Reshaping a minibinder for a Mov34/MPN/PAD-1 family protein

The target is a Mov34/MPN/PAD-1 family protein from Alphaproteobacteria, possibly a single domain of it.

Target sequence: MISILVLPQALRAQLAAEAQEALPRECCGLIEGVRDFDCVRALTLHPTANFCADAHSFEIDPAAHLRLRREARVAGHEIVGCYHSHPNGQAMPSAHDRAFEGQEGFLWLIAALGESGSPVVFAAFEGAYFREISLAERAGA

The site combines an arginine-rich helix with neighboring loops and a second helical stretch, mixing charged and nonpolar surfaces. The binder has 69 residues and meets it with two helices.

Starting binder: MSEIERLLADFLDQVAIALKRFEKEKEKVSESELASLNKRYERYLIRLFEGYMEELAEEIVKEKRRRNQ

Co-folded model of the target and the binder:
């Protein structure tokens, strides 16, 4: 059972910048990483175009998802989950997020924007029921 | 397992996820909204299939090159 996502400061900064640049819309993308028991380490955040144009929802381009799964596997990694931003400041899954019947082991990373787009608060969840998991900045700490 | 087999498994996994999501959303829409929902998922699945065909073609070329080395 996954209990921790390691999200290094550089990737937090990247996601915060993407979220701020996308305002007032949501940004989204995929997380490339590695799994080690109950720990997932994020290695790369892959921004993706929102395939659905709805203002308060997101949809990962399915062709991009498939390609990135293949490319990550070739690199010895995997796509471990997705991320998106919440311009409304709520670091919780929305009703739309919950419509995804998620897979066991699939991670959701949410970046909630504060007033004026800052500060950005991160929260991570696992699986179909969006069980909240810990975020760490460094592996093995 | 070959990379072609892994790609097929990824594709089928994504199809299964999309179909589960479609069924879930179908429960939430009115009959007047159903045609629009069907069209959205048809477009999504077509896009996914197009992606699969492109990745498959690319992998076939890579395997042909490996056999010729």
């Amino acid at each position: 059972m996954i209990s921790i996502l390691v999200l290094p400061q550089a990737l937090r900064a990247q996601l915060a910048a993407e979220a701020q640049e996308a305002l007032p819309r949501e940004c989204c993308g995929l997380i490339e990483g590695v799994r080690d028991f109950d720990c997932v380490r994020a290695l790369t955040l892959h921004p993706t175009a929102n395939f659905c144009a709805d203002a308060h929802s997101f949809e990962i381009d399915p062709a991009a998802h498939l390609r990135l799964r293949r490319e990550a596997r070739v690199a010895g990694h995997e796509i471990v989950g997705c991320y998106h931003s919440h311009p409304n400041g709520q670091a919780m899954p929305s009703a739309h997020d919950r419509a995804f019947e998620g897979q066991e082991g699939f991670l959701w990373l949410i970046a909630a924007l504060g007033e004026s787009g800052s500060p950005v608060v991160f929260a991570a969840f696992e699986g179909a029921y969006f069980r909240e998991i810990s975020l760490a900045e460094r592996a093995g700490a | 397992m070959s990379e072609i087999e892994r790609l097929l498994a990824d594709f089928l996994d994504q199809v299964a996820i999309a179909l589960k999501r479609f069924e879930k959303e179908k429960e939430k829409v009115s009959e007047s909204e159903l045609a629009s929902l069907n069209k959205r998922y048809e477009r999504y699945l077509i896009r996914l299939f197009e992606g699969y065909m492109e990745e498959l073609a690319e992998e076939i070329v890579k395997e042909k090159r490996r056999r010729n080395q």

Nothing here is measured: every structure and outcome is a computer prediction. Each mutant is compared with the baseline, the best design so far, and mutated positions always belong to the binder.

1. Problem: What follows from L to F at position 48, E to L at 55 and E to S at 58, all in helix 2? Solution: The mutant is a poorer predicted binder. F48 keeps leucine's contacts with target P62 and L66, but both glutamates' salt bridges to target R70 disappear. L55 rests on target L66 and R67, while S58 finds no steady partner. Lost charge pairing may contribute.

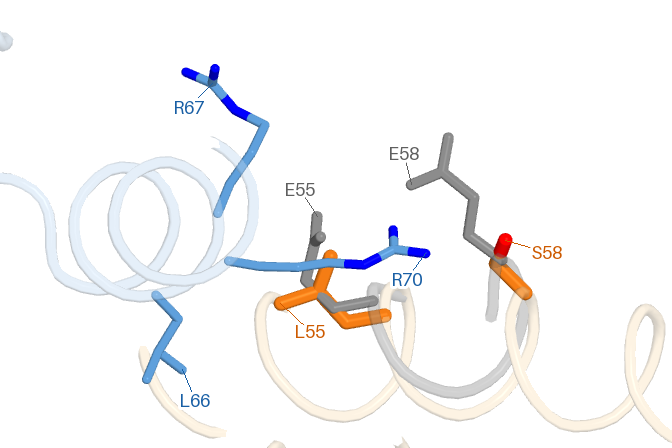
E to L at 55 and E to S at 58 near target L66, R67 and R70, with old side chains gray, new ones orange and target residues blue. Each close-up shows one of several predicted models, with close polar atoms joined by dashes; some don't hold up in repeat predictions, and the text doesn't count them.

2. Problem: How does the binder fare with Q to L at position 14, E to L at 25 and R to Q at 40? Solution: These mutations are predicted to stabilize the complex. In helix 1, position 14 gives up hydrogen bonds to target R69 and the backbone of P62 and L66, and now nestles against H65, L66 and R69. Position 25, previously without a steady partner, reaches target A99, while Q40 in helix 2 only grazes the target. Added nonpolar contact plausibly helps, though no mutation is tested alone. All three enter the baseline.

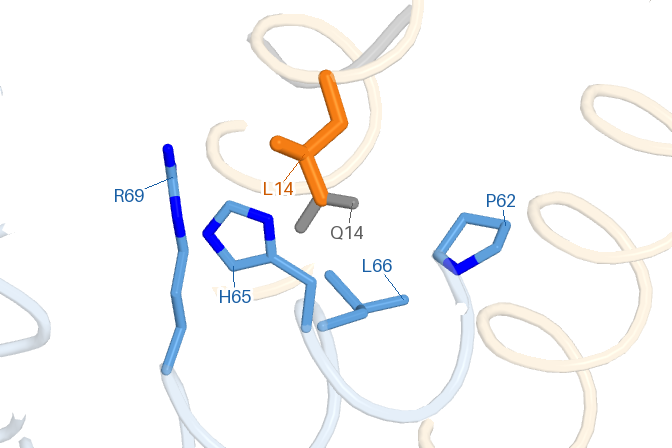
Q to L at 14, with target P62, H65, L66 and R69.

3. Problem: What about K to I at position 20, K to R at 24 and E to D at 55? Solution: Predicted binding is about the same, so the baseline stays. I20 leans on target E101, which lysine only brushed. Position 24 trades its salt bridge with target E101 for packing there and a hydrogen bond to the F100 backbone. D55 pairs with target R67 as well as R70. New contacts need not add up to a gain.

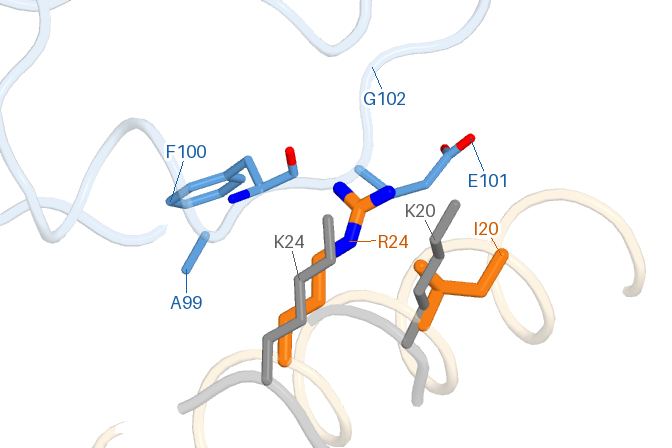
K to R at 24 and K to I at 20, with target A99, F100, E101 and G102.

4. Problem: What happens with L to F at position 14, G to P at 51 and E to F at 55? Solution: The changes are predicted to destabilize the complex. F14 touches the same target residues as leucine, P51 presses more closely on target A63 and L66, and F55 lies against target L66, R67 and R70 without the old salt bridge. That loss, or proline straining helix 2, could outweigh the added packing.

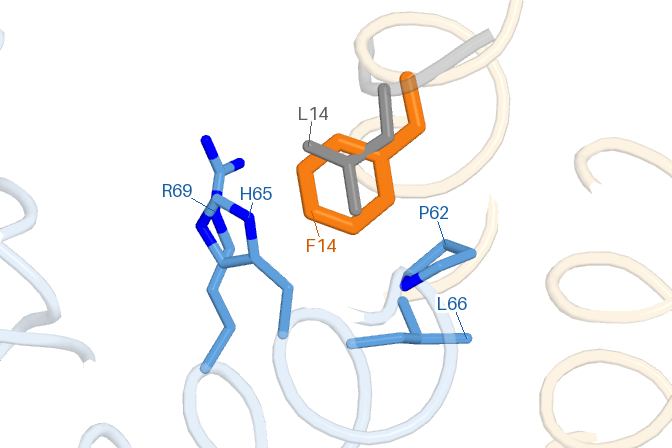
L to F at 14, with target P62, H65, L66 and R69.

5. Problem: What is the effect of E to Q at position 3, R to L at 21 and L to W at 48? Solution: This is a far poorer predicted binder, with no reliable placement on the target. The mutations remove the charges that pair binder E3 with target R73 and binder R21 with target E59. Tryptophan may also crowd target P62.

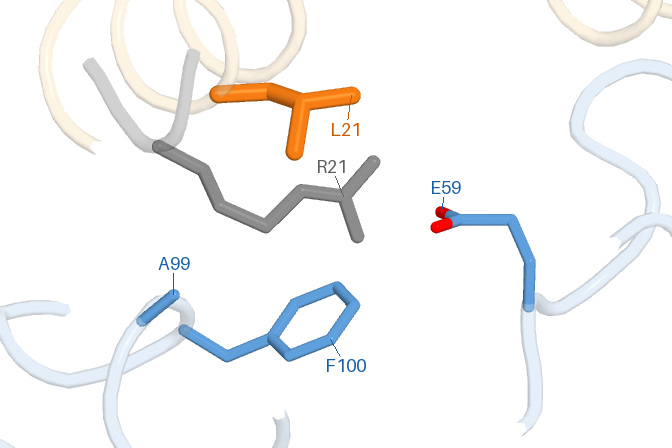
R to L at 21, overlaid on the baseline's pose, with target E59, A99 and F100.

6. Problem: Where do I to N at position 17, K to M at 28 and G to Q at 51 lead? Solution: They give a better predicted binder. N17 keeps isoleucine's contact with target Q103 and adds a hydrogen bond. M28 reaches target A95 and H96, where lysine had no steady contact, and Q51 covers target A63 and L66, which glycine scarcely met. Binder Y41 gains a hydrogen bond to target E59, although binder K24 loses its salt bridge. Broader coverage may explain the shared gain, and glutamine also suits a helix better than glycine. All three join the baseline.

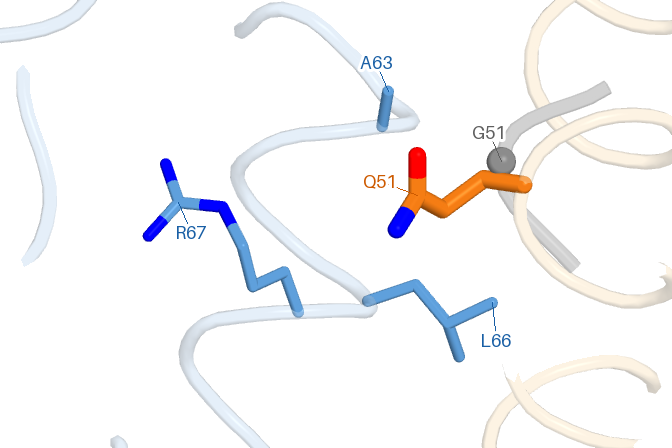
G to Q at 51, with target A63, L66 and R67.

7. Problem: How do L to M at position 14, R to V at 47 and Q to M at 51 compare? Solution: Predicted stability is essentially unchanged, and the baseline stands. M14 adds target P62 to leucine's contacts, and M51 keeps glutamine's. V47 loses target A63 and the salt bridge to D61 but still touches F51 and P62. That bridge seems dispensable in this combination.

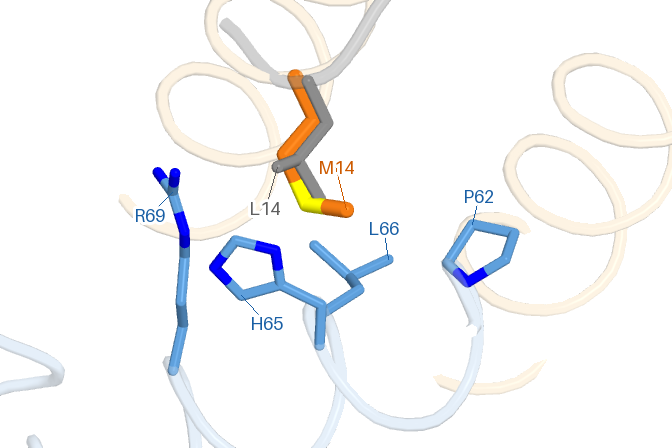
L to M at 14, with target P62, H65, L66 and R69.

8. Problem: What comes of R to E at position 21, R to Q at 47 and E to D at 59? Solution: The complex is predicted to be destabilized. At position 21, attraction to target E59 becomes a meeting of like charges, a likely cost. Of arginine's partners, Q47 retains only target F51. Binder D59 still pairs with target R70 but no longer lies against it.

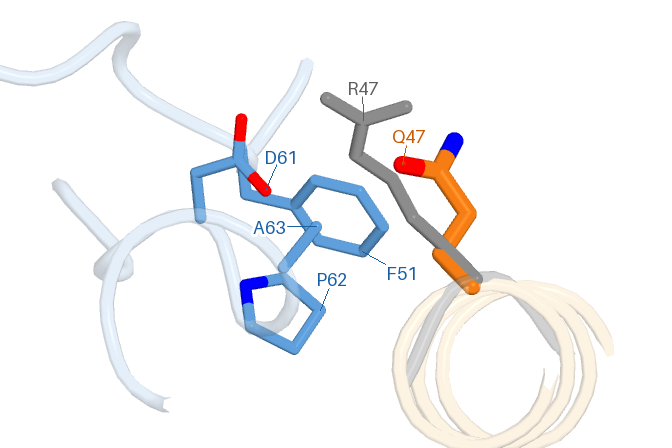
R to Q at 47, with target F51, D61, P62 and A63.

9. Problem: What do R to K at position 6, L to G at 25 and S to A at 36 do? Solution: They are predicted to destabilize the complex greatly, leaving its arrangement uncertain. In the baseline, R6 lies against target R73, L25 covers target A99 and S36 hydrogen bonds to target D54. Glycine removes the nonpolar side chain and may loosen helix 1, while alanine lacks serine's hydroxyl.

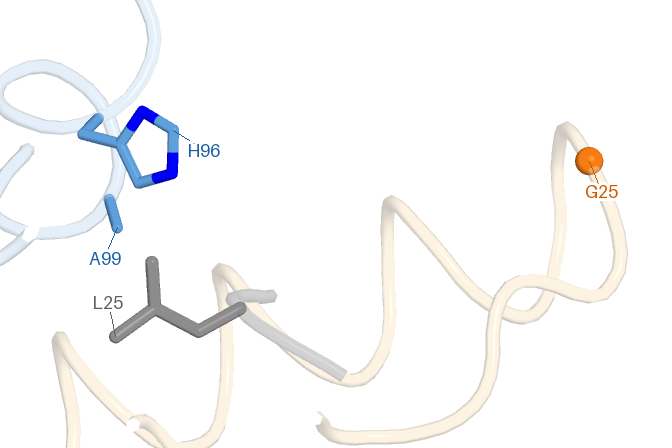
L to G at 25, overlaid on the baseline's pose, with target H96 and A99.

10. Problem: How does a mutant with E to D at position 3, F to M at 11 and R to F at 47 behave? Solution: It is a much poorer predicted binder, without a dependable pose. Aspartate shortens the reach toward target R73, and phenylalanine cannot pair with target D61. The baseline's F11 hardly meets target L66, so it may instead support the binder's fold. The cause remains open.

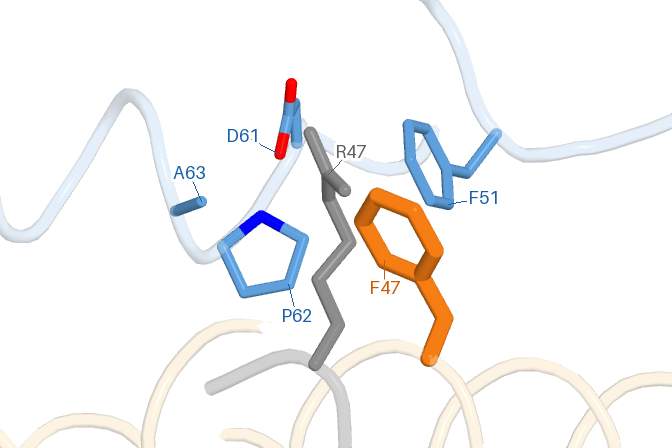
R to F at 47, with target F51, D61, P62 and A63.

11. Problem: What results from E to W at position 3, E to D at 55 and E to L at 58? Solution: A poorer predicted binder results. W3 rests on target R73 and V74 but loses the salt bridge. D55 keeps target R70 and lets go of R67, while L58 gives up R70 with nothing in return. Fewer acids facing these arginines may be the cost.

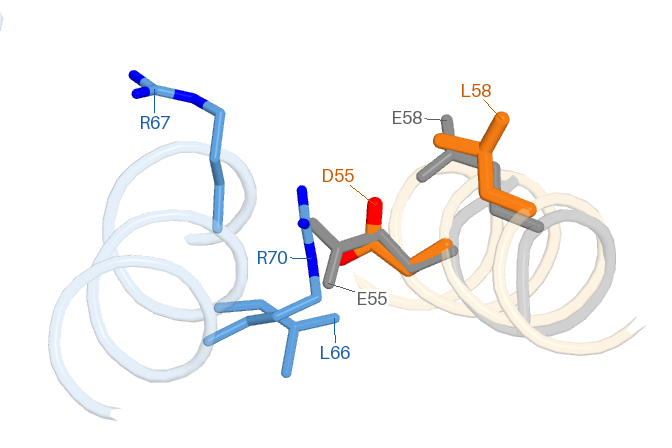
E to D at 55 and E to L at 58, with target L66, R67 and R70.

12. Problem: What about F to V at position 11, E to D at 55 and E to Q at 59? Solution: The prediction is strong destabilization, with no trustworthy docking. One acid facing target R70 is shortened and another neutralized. Since D55 is tolerated in mutant 3, it is unlikely to be the whole explanation. Shrinking F11 may disturb the binder's own packing.

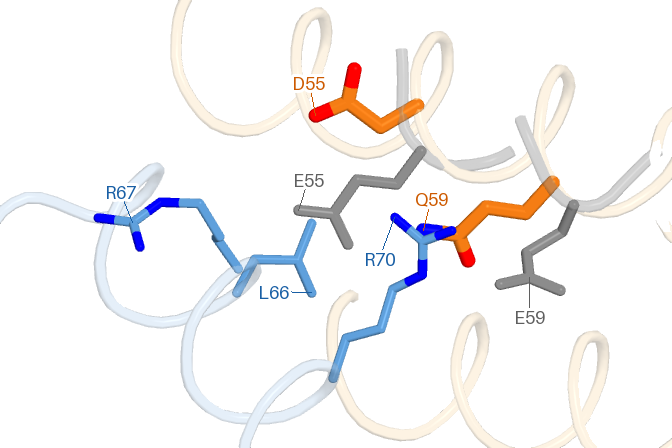
E to D at 55 and E to Q at 59, overlaid on the baseline's pose, with target L66, R67 and R70.

13. Problem: What follows from L to P at position 14, Y to E at 44 and R to K at 47? Solution: These are predicted to destabilize the complex severely, and no clear pose emerges. Proline probably distorts helix 1 where it meets target H65, L66 and R69. In helix 2, an acid replaces the ring covering target F51, E59 and P62, risking repulsion from E59. K47 preserves the positive charge that faces target D61.

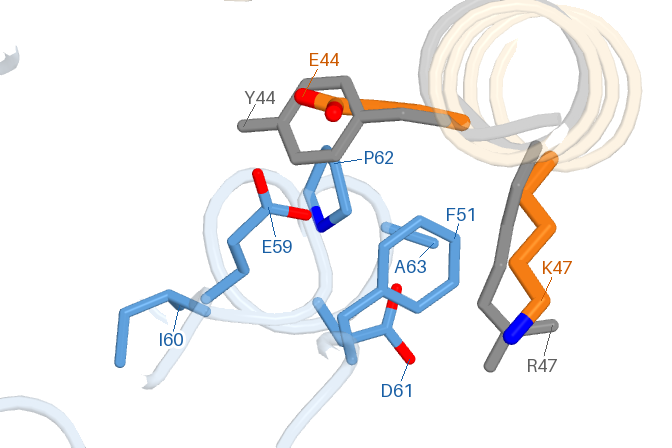
Y to E at 44 and R to K at 47, with target F51, E59, I60, D61, P62 and A63.

14. Problem: How do R to M at position 6, Y to F at 52 and E to I at 59 fare? Solution: Predicted binding holds roughly level, and the baseline is kept. M6 stays against target R73 without the like charge, and position 52 still just skims target L66. I59 touches target R70 without a salt bridge. Binder E3 also loses its bridge, but binder E55 and E58 gain bridges to target R67, perhaps compensating.

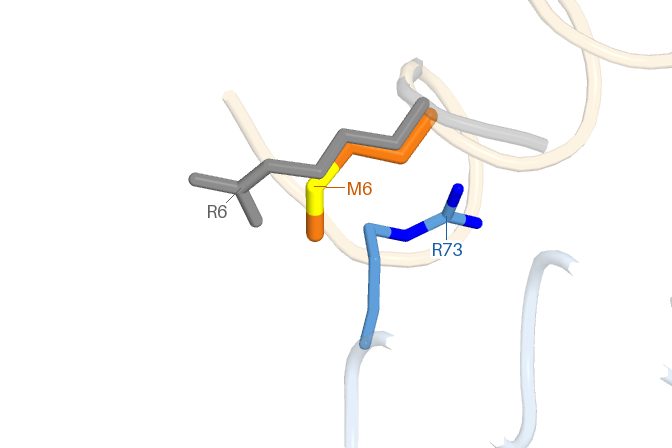
R to M at 6, with target R73.

15. Problem: What happens with L to F at position 7, D to E at 13 and R to F at 21, all in helix 1? Solution: This set is predicted to destabilize the complex. F7 extends from target L66 to R70, and E13 preserves the bridge to target R69. F21 keeps target F100 but loses E59 and A99, while binder L25 and M28 slip from target A99 and H96. Loosening at this end of the helix may be responsible.

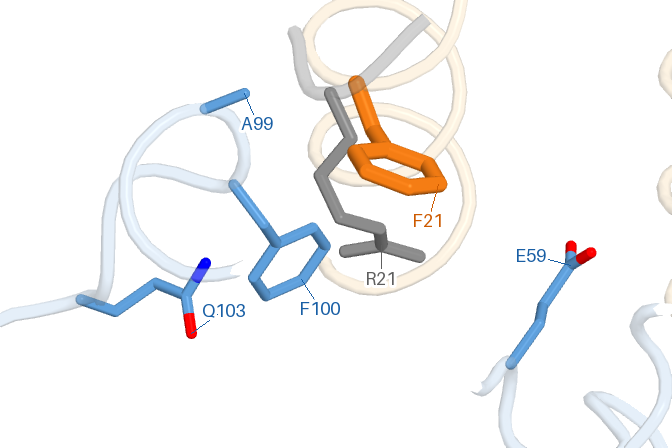
R to F at 21, with target E59, A99, F100 and Q103.

16. Problem: What is the effect of R to H at position 21, Q to L at 40 and Y to L at 44? Solution: There is little predicted change, so the baseline remains. H21 replaces the salt bridge to target E59 with a hydrogen bond and keeps A99 and F100, suggesting that a polar link can suffice. Position 40 shifts from target C52 to F51, and L44 retains all of tyrosine's partners.

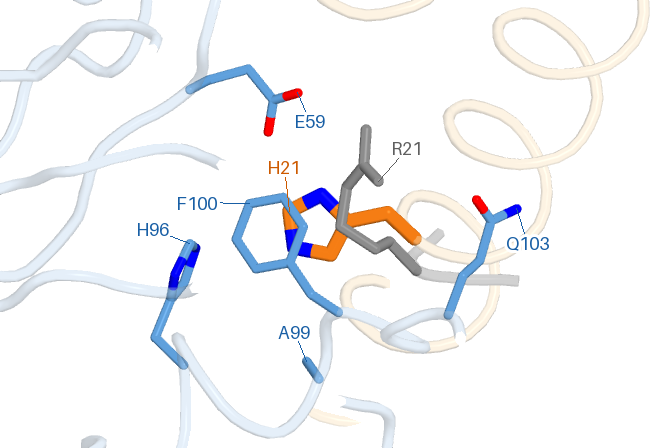
R to H at 21, with target E59, H96, A99, F100 and Q103.

17. Problem: Where do R to L at position 43, L to F at 48 and E to D at 55 leave the binder? Solution: It becomes a far poorer predicted binder. Position 43 lets go of target F51, and position 48 loses target L66 while keeping P62. D55 pairs with target R67 and R70 but drops the hydrogen bond to the R67 backbone. Helix 2 may sit less snugly, though the contacts do not fully explain so large a drop.

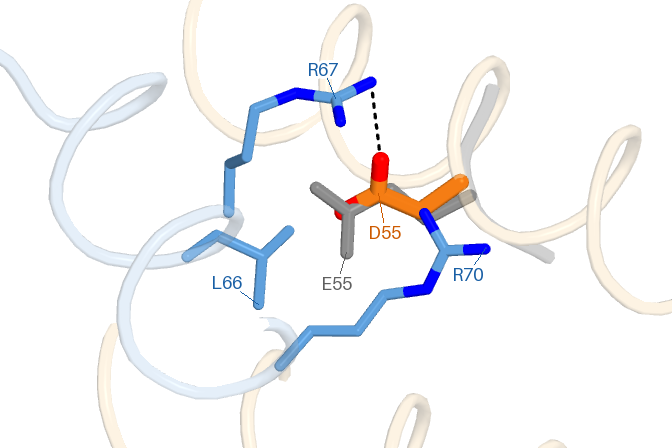
E to D at 55, with target L66, R67 and R70.

18. Problem: What comes of K to P at position 24, R to L at 43 and Y to K at 52? Solution: Marked destabilization is predicted, and the binder cannot be placed with confidence. Proline may bend helix 1 where lysine meets target A99. The arginine resting on target F51 is gone, and a charge replaces a ring at the fringe of target L66.

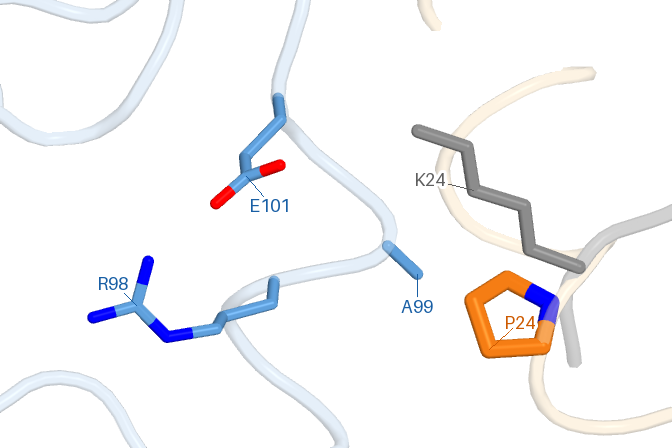
K to P at 24, overlaid on the baseline's pose, with target R98, A99 and E101.

19. Problem: How do L to I at position 7, R to N at 47 and L to M at 48 compare? Solution: Together they make a poorer predicted binder. Position 7 moves from target L66 to R70, and M48 keeps leucine's contacts. N47 loses target D61 and A63, but so does V47 in mutant 7, so that loss alone is an incomplete explanation. Binder Y41 also releases target E59.

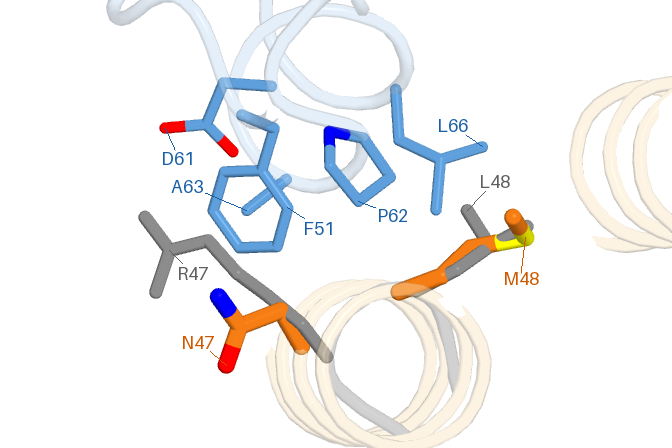
R to N at 47 and L to M at 48, with target F51, D61, P62, A63 and L66.

The best design overall is mutant 6, which also carries the mutations of mutant 2. It is a far better predicted binder than the start, with a confidently modelled interface.

Final binder: MSEIERLLADFLDLVANALKRFEKLKEMVSESELASLNKQYERYLIRLFEQYMEELAEEIVKEKRRRNQ

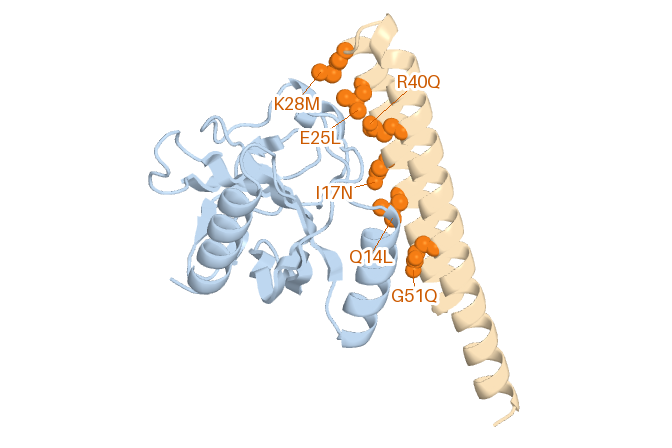
The final complex, with the target pale blue, the binder pale orange and side chains that differ from the start as orange spheres.

Because mutations come in groups, preferences at single positions are inferences. The predictions favor nonpolar cover over target F51, P62 and L66: leucine at binder positions 7 and 48, leucine or methionine at 14, and tyrosine or leucine at 44. Binder R43 and R47 flank this patch, with glutamine or methionine at 51 over target A63. Binder L25 and M28 extend the contact to target A95, H96 and A99.

Around this center, the predictions favor acids at binder positions 3, 10, 13, 55, 58 and 59, facing target R69, R70 and R73, although not every bridge is essential. They also favor arginine or histidine at binder position 21 for target E59, and asparagine at 17 for target Q103. They disfavor proline within the helices, acids at binder positions 21 and 44, aromatic rings at 14 and 48, and replacing binder F11 or R43.